User: The target is a bacterial DUF433 domain-containing protein, or possibly one domain of it: MKEKKFVQEVTLDDELKYEITKTQREGKITCGEATQIAYDLKKPMLKVGQTLDVLGVKIIECQLGLFGYKPQKKIVSPHVDVTPELKKVIEEKATDGELTCIEAWHIADRFSVPKVKVSSVCEALGIKIKSCQLGAF

The starting design is an 87-residue minibinder: QILRRSEYGALTNAELDELLRENPGELAKIDAHLRSMGYSADSISGDQRRHLLRDEFYRFLIRNPDLEFADREAFKAAFKAYLARLQ

Predicted starting complex, target first:
């Protein structure tokens, strides 16, 4: 079967499968919960995301606010106050108008601001966030 | 048995709301961040506040990778103490 071949190409990790199954609710898991599974088990973030796809578990509540919310799909705002220092660092780390998810997290930590503030500034600057650490985008 | 960190990320909305009530300085900080993102006081929702508290919670967990807790109450007390240090 095509599904069986696809599953074999994405090697299932029994620890990840167990923890995801125990943590998910109604086929959903938050980005934060998936991230903590990766940290707890010392597994790559992308491996967690691949295992979620194989198990049919949907990621919700993106820590950058980009997807997985109700009733709005995202919670970023382009009306954010853009400080010169934050703008400068975001523009320095962006490549061709794109910033990776992990760089956005590093910037948020560096400035001690919520991750969703960084993504909101990106929205205001027309900078796209790419390369979700869990592979959701 | 050690509580896994993935189980910490399952703080309920009620638990998050209680932490916000118990930490008015953190709530004020969260609301200031939301205002800096362009939300008016009339448009701030509980989900947005909980999102930002979860953001700080995950930062706490990443910054303290070696912490282990006997149960959920010990974990919540440690996070509450962490929030107090941020004030």
């Amino acid at each position: 079967m095509k599904e069986k071949k696809f599953v074999q190409e994405v090697t299932l990790d029994d620890e990840l499968k167990y923890e995801i199954t125990k943590t998910q609710r109604e086929g959903k898991i938050t980005c934060g919960e998936a991230t903590q599974i990766a940290y707890d088990l010392k597994k790559p973030m992308l491996k967690v995301g691949q295992t979620l796809d194989v198990l049919g578990v949907k990621i919700i509540e993106c820590q950058l606010g980009l997807f997985g919310y109700k009733p709005q799909k995202k919670i970023v705002s382009p009306h954010v106050d853009v400080t010169p220092e934050l703008k400068k660092v975001i523009e320095e780390k962006a490549t061709d108008g794109e910033l990776t998810c992990i760089e956005a997290w590093h910037i948020a930590d560096r400035f001690s601001v919520p991750k969703v503030k960084v993504s909101s500034v990106c929205e205001a600057l027309g900078i796209k966030i790419k390369s979700c650490q869990l592979g959701a985008f | 048995q050690i509580l896994r960190r993935s189980e910490y990320g399952a703080l309920t909305n009620a638990e998050l709301d209680e932490l916000l009530r118990e930490n008015p300085g953190e709530l004020a900080k969260i609301d200031a961040h939301l205002r800096s993102m362009g939300y008016s006081a009339d448009s701030i929702s509980g989900d947005q506040r909980r999102h930002l508290l979860r953001d700080e919670f995950y930062r706490f967990l990443i910054r303290n990778p070696d912490l282990e807790f006997a149960d959920r109450e010990a974990f919540k007390a440690a996070f509450k103490a962490y929030l107090a240090r941020l004030q």

Where do they meet?

Model: The binder's second and third helices lie against a target surface that includes Pro114, Lys115, Tyr69 and Gln36, while an early binder loop reaches the target's Glu19 and Ile37. All structures and binding effects here come from computation, with nothing measured. Each step changes one binder residue in the baseline, the best design so far.

User: The binder's His33, in helix 2, rests against the target's Val113 and Pro114. Is His33→Trp likely to reinforce the interaction?

Model: No, it is predicted to undermine it badly, and the starting design stays the baseline. No reliable bound arrangement emerges. The larger indole may not fit beside that target loop.

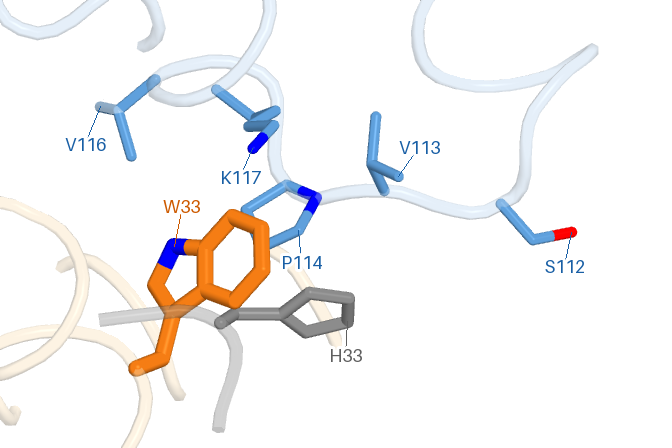
His33→Trp near the target's Val113 and Pro114, with the old side chain gray, the new one orange and target residues blue. These views use one predicted model apiece and draw its polar contacts as dashes; some don't hold up in repeat predictions, and the text doesn't count them.

User: His51, in binder helix 3, touches the target's Gln63, Tyr69, Ile75 and Val116, and hydrogen-bonds to Tyr69. What happens to affinity with His51→Trp?

Model: Predicted affinity rises sharply, and Trp51 enters the baseline. It packs against just Tyr69 and Ile75, without the hydrogen bond, and the binder's Tyr39 leaves the target's Ser77. A broad ring covering those largely nonpolar side chains is probably worth more than the lost contacts.

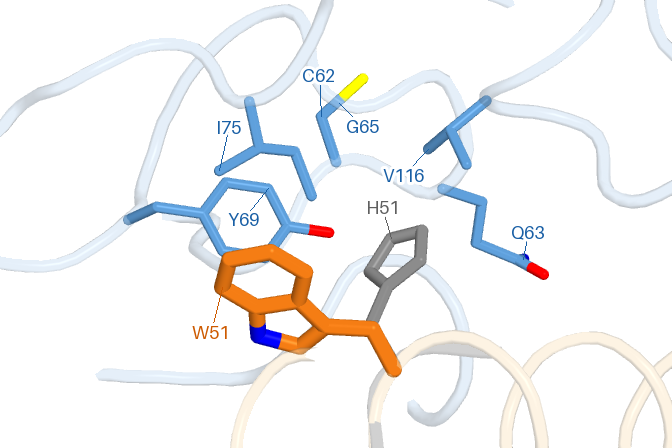
His51→Trp among the target's Gln63, Tyr69, Ile75 and Val116.

User: Arg54, in the same helix, forms a salt bridge with the target's Glu61. Could Arg54→Glu give a tighter hold?

Model: No, the predicted hold is far looser, so Arg54 stays. The complex cannot be modelled with confidence. Reversing the charge plausibly turns attraction to Glu61 into repulsion.

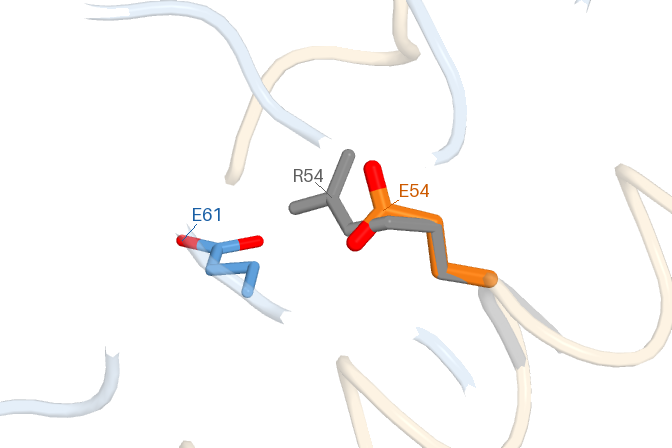
Arg54→Glu, overlaid on the earlier design's pose, beside the target's Glu61.

User: Ile2, in the binder's opening loop, has no consistent contact with the target. Does Ile2→Arg bring stronger binding?

Model: No, predicted binding roughly matches the baseline, which keeps Ile2. Arginine finds no lasting partner either, so the position probably lies outside the interface.

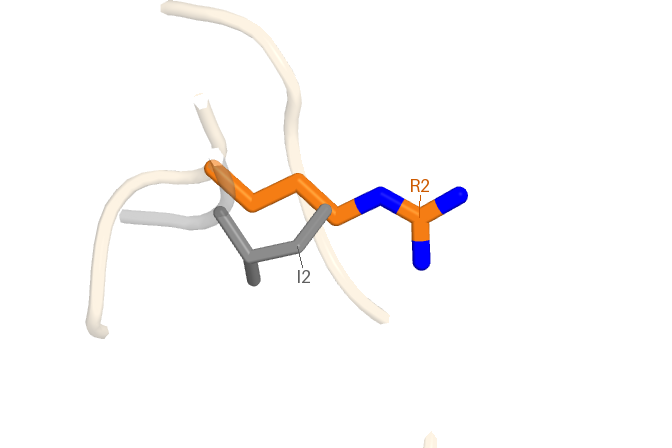
Ile2→Arg, with no target residue near enough to draw.

User: Tyr58, in binder helix 3, lies against the target's Gly32, Gln36 and Gln63. Does Tyr58→Leu disrupt the association?

Model: No, association is predicted to improve, and Leu58 joins Trp51 in the baseline. Leucine meets the target's Thr35, Gln63 and Trp105. Elsewhere, the binder's Ser6 gains contact with the target's Asp40 and its Asp66 pairs with the target's Lys42, while the Arg54 salt bridge disappears. A compact, branched side chain may let the helix settle better.

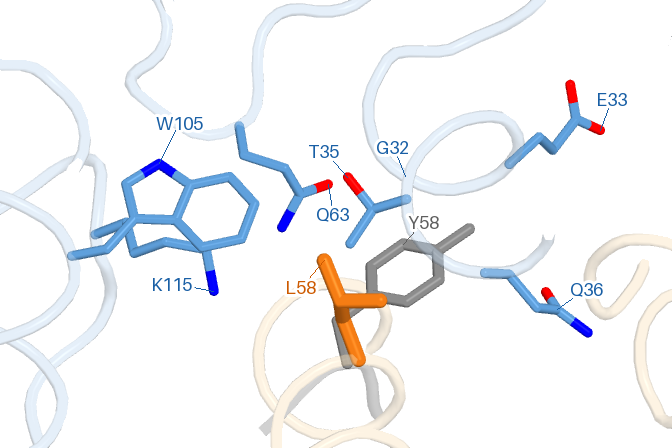
Tyr58→Leu among the target's Gly32, Thr35, Gln36, Gln63 and Trp105.

User: With that leucine against the target's Thr35, Gln63 and Trp105, could Leu58→Arg weaken the interaction?

Model: Yes, it likely weakens it greatly, so leucine stays. Arginine touches only the target's Gly32. The binder's Met37 gains the target's Val80, but its Arg5 and Ser6 lose Asp40, and Ser6 also loses Glu19. A long, charged side chain seems unable to use leucine's niche beside Trp105.

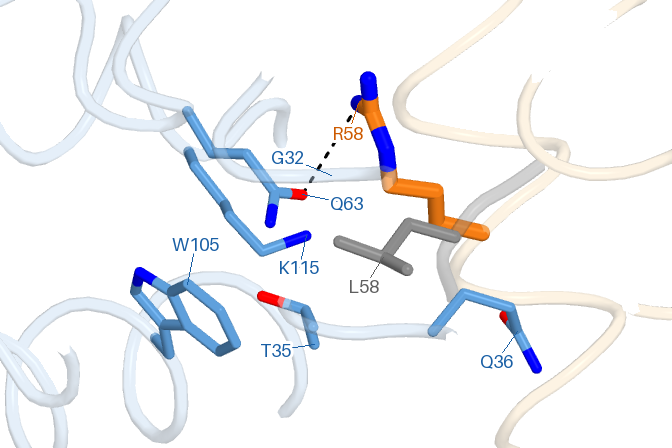
Leu58→Arg near the target's Gly32, Thr35, Gln63 and Trp105.

User: Phe75, in binder helix 4, only grazes the target's Gln36. Is Phe75→Thr likely to reinforce the interaction?

Model: No, it is predicted to undermine it severely, with no dependable docking, and Phe75 is kept. So faint a contact does not explain this. The ring may support the binder's own fold, a job that small, polar threonine would do poorly.

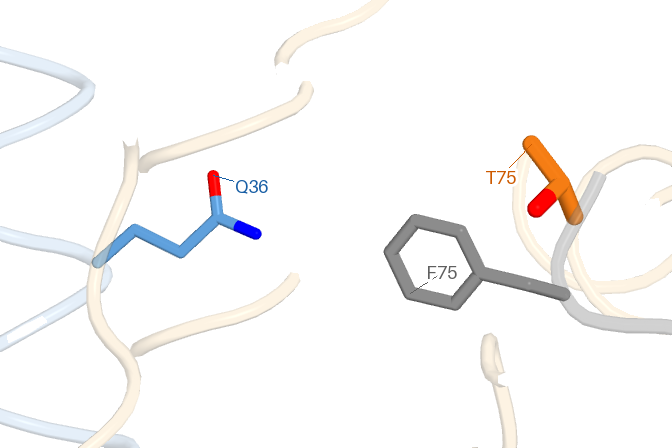
Phe75→Thr, superimposed on the earlier design's pose, near the target's Gln36.

User: Back to the binder's Leu58, which contacts the target's Thr35, Gln63 and Trp105. What happens to affinity with Leu58→Phe?

Model: Computed affinity falls steeply, and the baseline keeps leucine. Phenylalanine reaches only the target's Gly32. The binder's Ile62 loses the target's Trp105, and the salt bridges from its Arg5 and Asp66 vanish. Tyrosine, arginine and phenylalanine all trail leucine, which suggests that size and shape matter here and hydrophobicity alone is not enough.

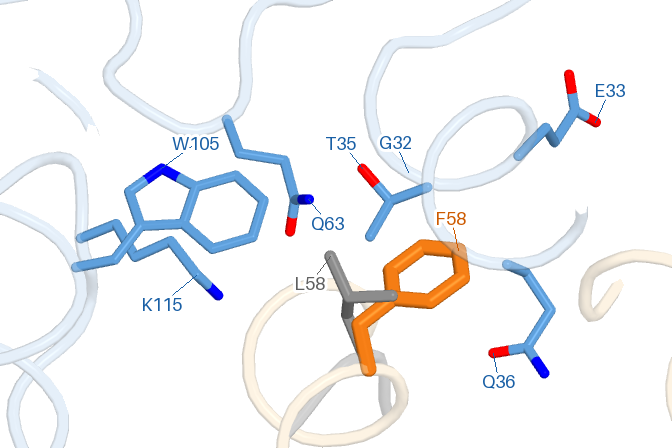
Leu58→Phe beside the target's Gly32, Thr35, Gln63 and Trp105.

User: In the baseline, Arg5 of the binder's opening loop has a backbone hydrogen bond with the target's Gln36 and a salt bridge to Asp40. Could Arg5→Lys tighten the hold?

Model: No, the modelled hold is much looser, so Arg5 remains. Lysine merely brushes the target's Glu19, Gln36 and Asp40, and the binder's Ser6 slips off Asp40. Charge alone seems insufficient, perhaps because lysine lacks the reach and hydrogen-bonding geometry of arginine's guanidinium group.

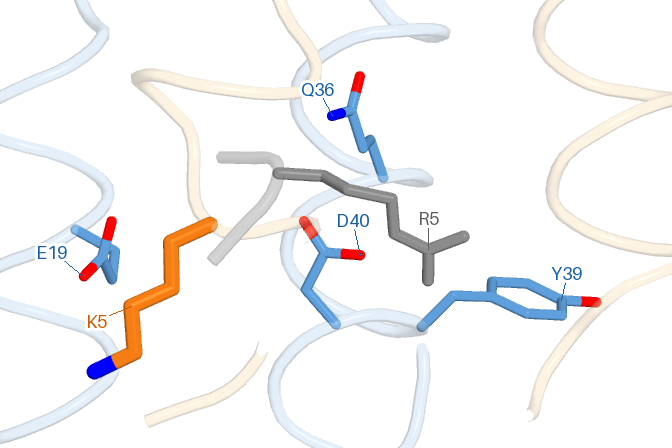
Arg5→Lys near the target's Glu19, Gln36 and Asp40.

User: Arg59, in binder helix 3, forms a salt bridge with the target's Asp109 and hydrogen-bonds to the backbone of Val113. Does Arg59→His bring stronger binding?

Model: No, predicted binding weakens greatly, and the change is dropped. The variant has no convincing placement on the target. Histidine is shorter and usually neutral, so it probably cannot serve both partners.

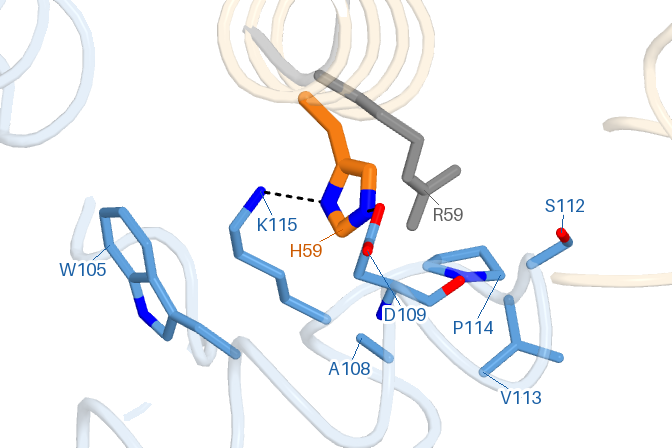
Arg59→His near the target's Asp109 and Val113.

User: Asp55, in that helix, packs against the target's Pro114 and Lys115, with both a salt bridge to Lys115 and a hydrogen bond to its backbone. Does Asp55→Ser disrupt the association?

Model: Yes, the predicted disruption is large, leaving no trustworthy model of the complex, so Asp55 stays. Serine has no charge to pair with the lysine and may be too short to reach its backbone.

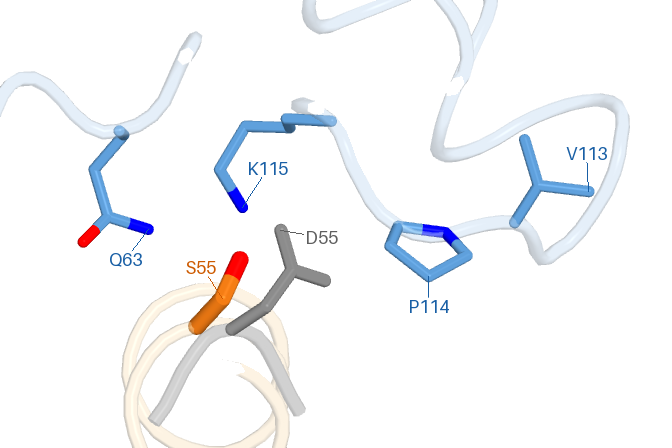
Asp55→Ser, laid over the earlier design's pose, by the target's Pro114 and Lys115.

User: Returning to the binder's Arg5, with its links to the target's Gln36 and Asp40, could Arg5→Asn weaken the interaction?

Model: Yes, it likely weakens it a great deal, and arginine is retained. How this variant would sit on the target is unresolved. Short, neutral asparagine cannot form the salt bridge, which may leave the loop unanchored.

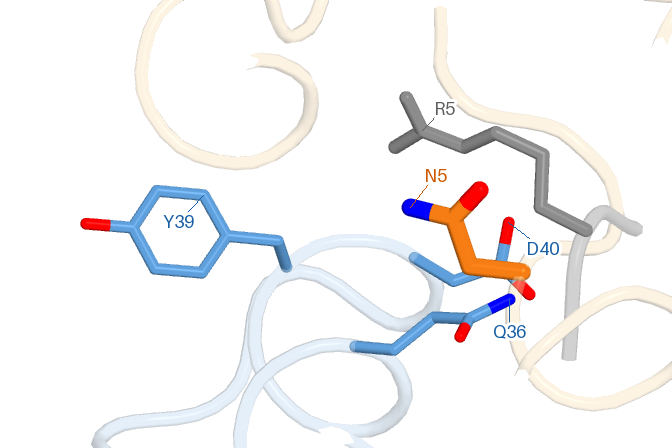
Arg5→Asn, placed on the earlier design's pose, near the target's Gln36 and Asp40.

User: Leu61, in binder helix 3, leans on the target's Gln36. Is Leu61→Met likely to reinforce the interaction?

Model: No, it is likely left much as it is, and Leu61 stays. Methionine keeps the Gln36 contact. The binder's Glu7 and Leu58 gain the target's Lys22 and Gly32 respectively, while its Ser6 and Ile62 lose Asp40 and Trp105. These shifts may cancel out or simply matter little.

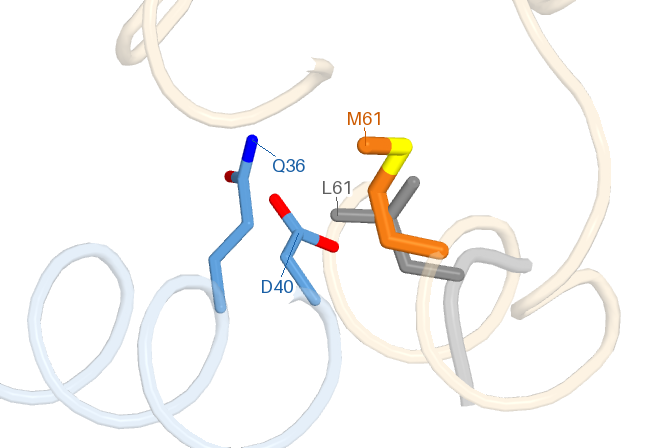
Leu61→Met beside the target's Gln36 and Asp40.

User: What happens to affinity with Arg5→Ile, at the binder position that bonds with the target's Gln36 and Asp40?

Model: Predicted affinity falls, though less than with lysine or asparagine, so Arg5 stays. Isoleucine packs against the target's Thr23, Glu33, Gln36 and Ile37, and its backbone hydrogen-bonds with Asp40. The binder's Arg59 gains the target's Ala108 and Ser112, while its Ser6 loses Asp40. The new packing may partly compensate for the missing salt bridge.

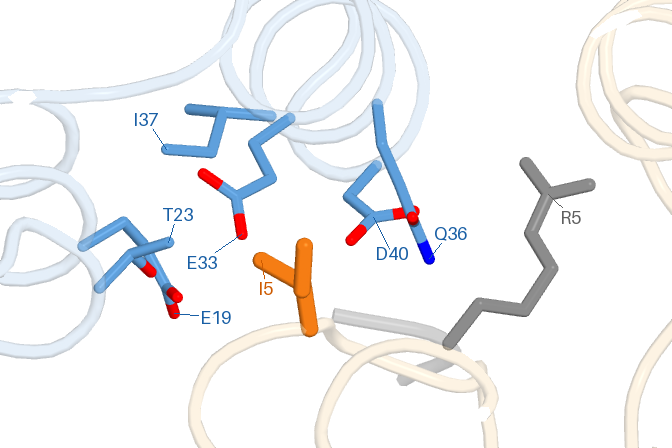
Arg5→Ile, with the old binder laid onto the new pose, among the target's Thr23, Glu33, Gln36, Ile37 and Asp40.

User: The binder's Leu61 still rests on the target's Gln36. Could Leu61→Thr give a tighter hold?

Model: No, the predicted hold stays similar, and the baseline is unchanged. Threonine also touches Gln36, and the binder's Leu58 picks up the target's Gly32. With leucine, methionine and threonine about equal, this contact appears undemanding.

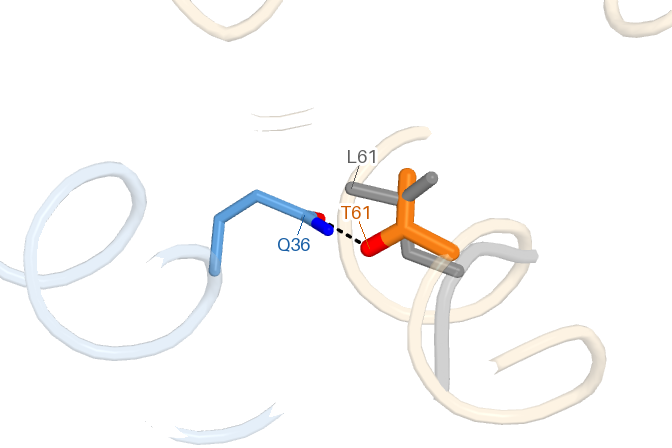
Leu61→Thr next to the target's Gln36.

User: Leu52, in binder helix 3, sits against the target's Pro114. Does Leu52→Thr bring stronger binding?

Model: No, binding is predicted to be far weaker, with no credible bound structure, so Leu52 is kept. Smaller, more polar threonine probably covers the nonpolar proline ring poorly.

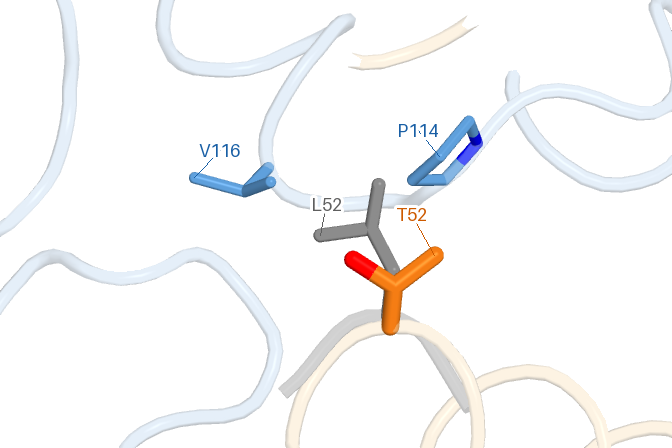
Leu52→Thr, set on the earlier design's pose, near the target's Pro114 and Val116.

User: Which design comes out best overall?

Model: The one carrying His51→Trp and Tyr58→Leu. It is predicted to bind far better than the start, with a confidently modelled interface.

Its sequence is: QILRRSEYGALTNAELDELLRENPGELAKIDAHLRSMGYSADSISGDQRRWLLRDEFLRFLIRNPDLEFADREAFKAAFKAYLARLQ

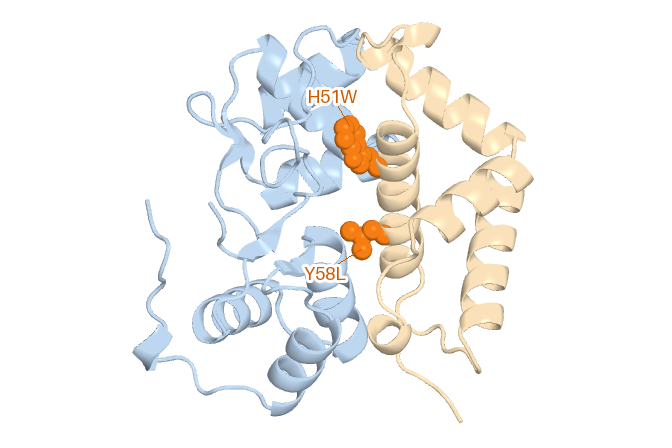
The whole final complex, with the target pale blue, the binder pale orange and the changed side chains, Trp51 and Leu58, as orange spheres.

User: What does this target want from a binder?

Model: The predictions favor well-fitted nonpolar side chains along binder helix 3: a broad aromatic at 51 against the target's Tyr69 and Ile75, leucine at 52 on Pro114, and compact leucine at 58 beside Thr35, Gln63 and Trp105. They also favor specific charged pairs, with the binder's Asp55 on the target's Lys115, Arg59 on Asp109 and Arg5 on Asp40. His33 and Phe75 of the binder are best kept, the latter possibly for the fold, while positions 2 and 61 tolerate the changes tried.

They argue against tryptophan at binder position 33, aromatic rings or arginine at 58, and small polar residues at 52, 55 or 75. Glutamate at 54 is also disfavored, even though the best design lacks that position's salt bridge. So is replacing the arginine at 5 or 59, and at 5 even lysine is a poor substitute.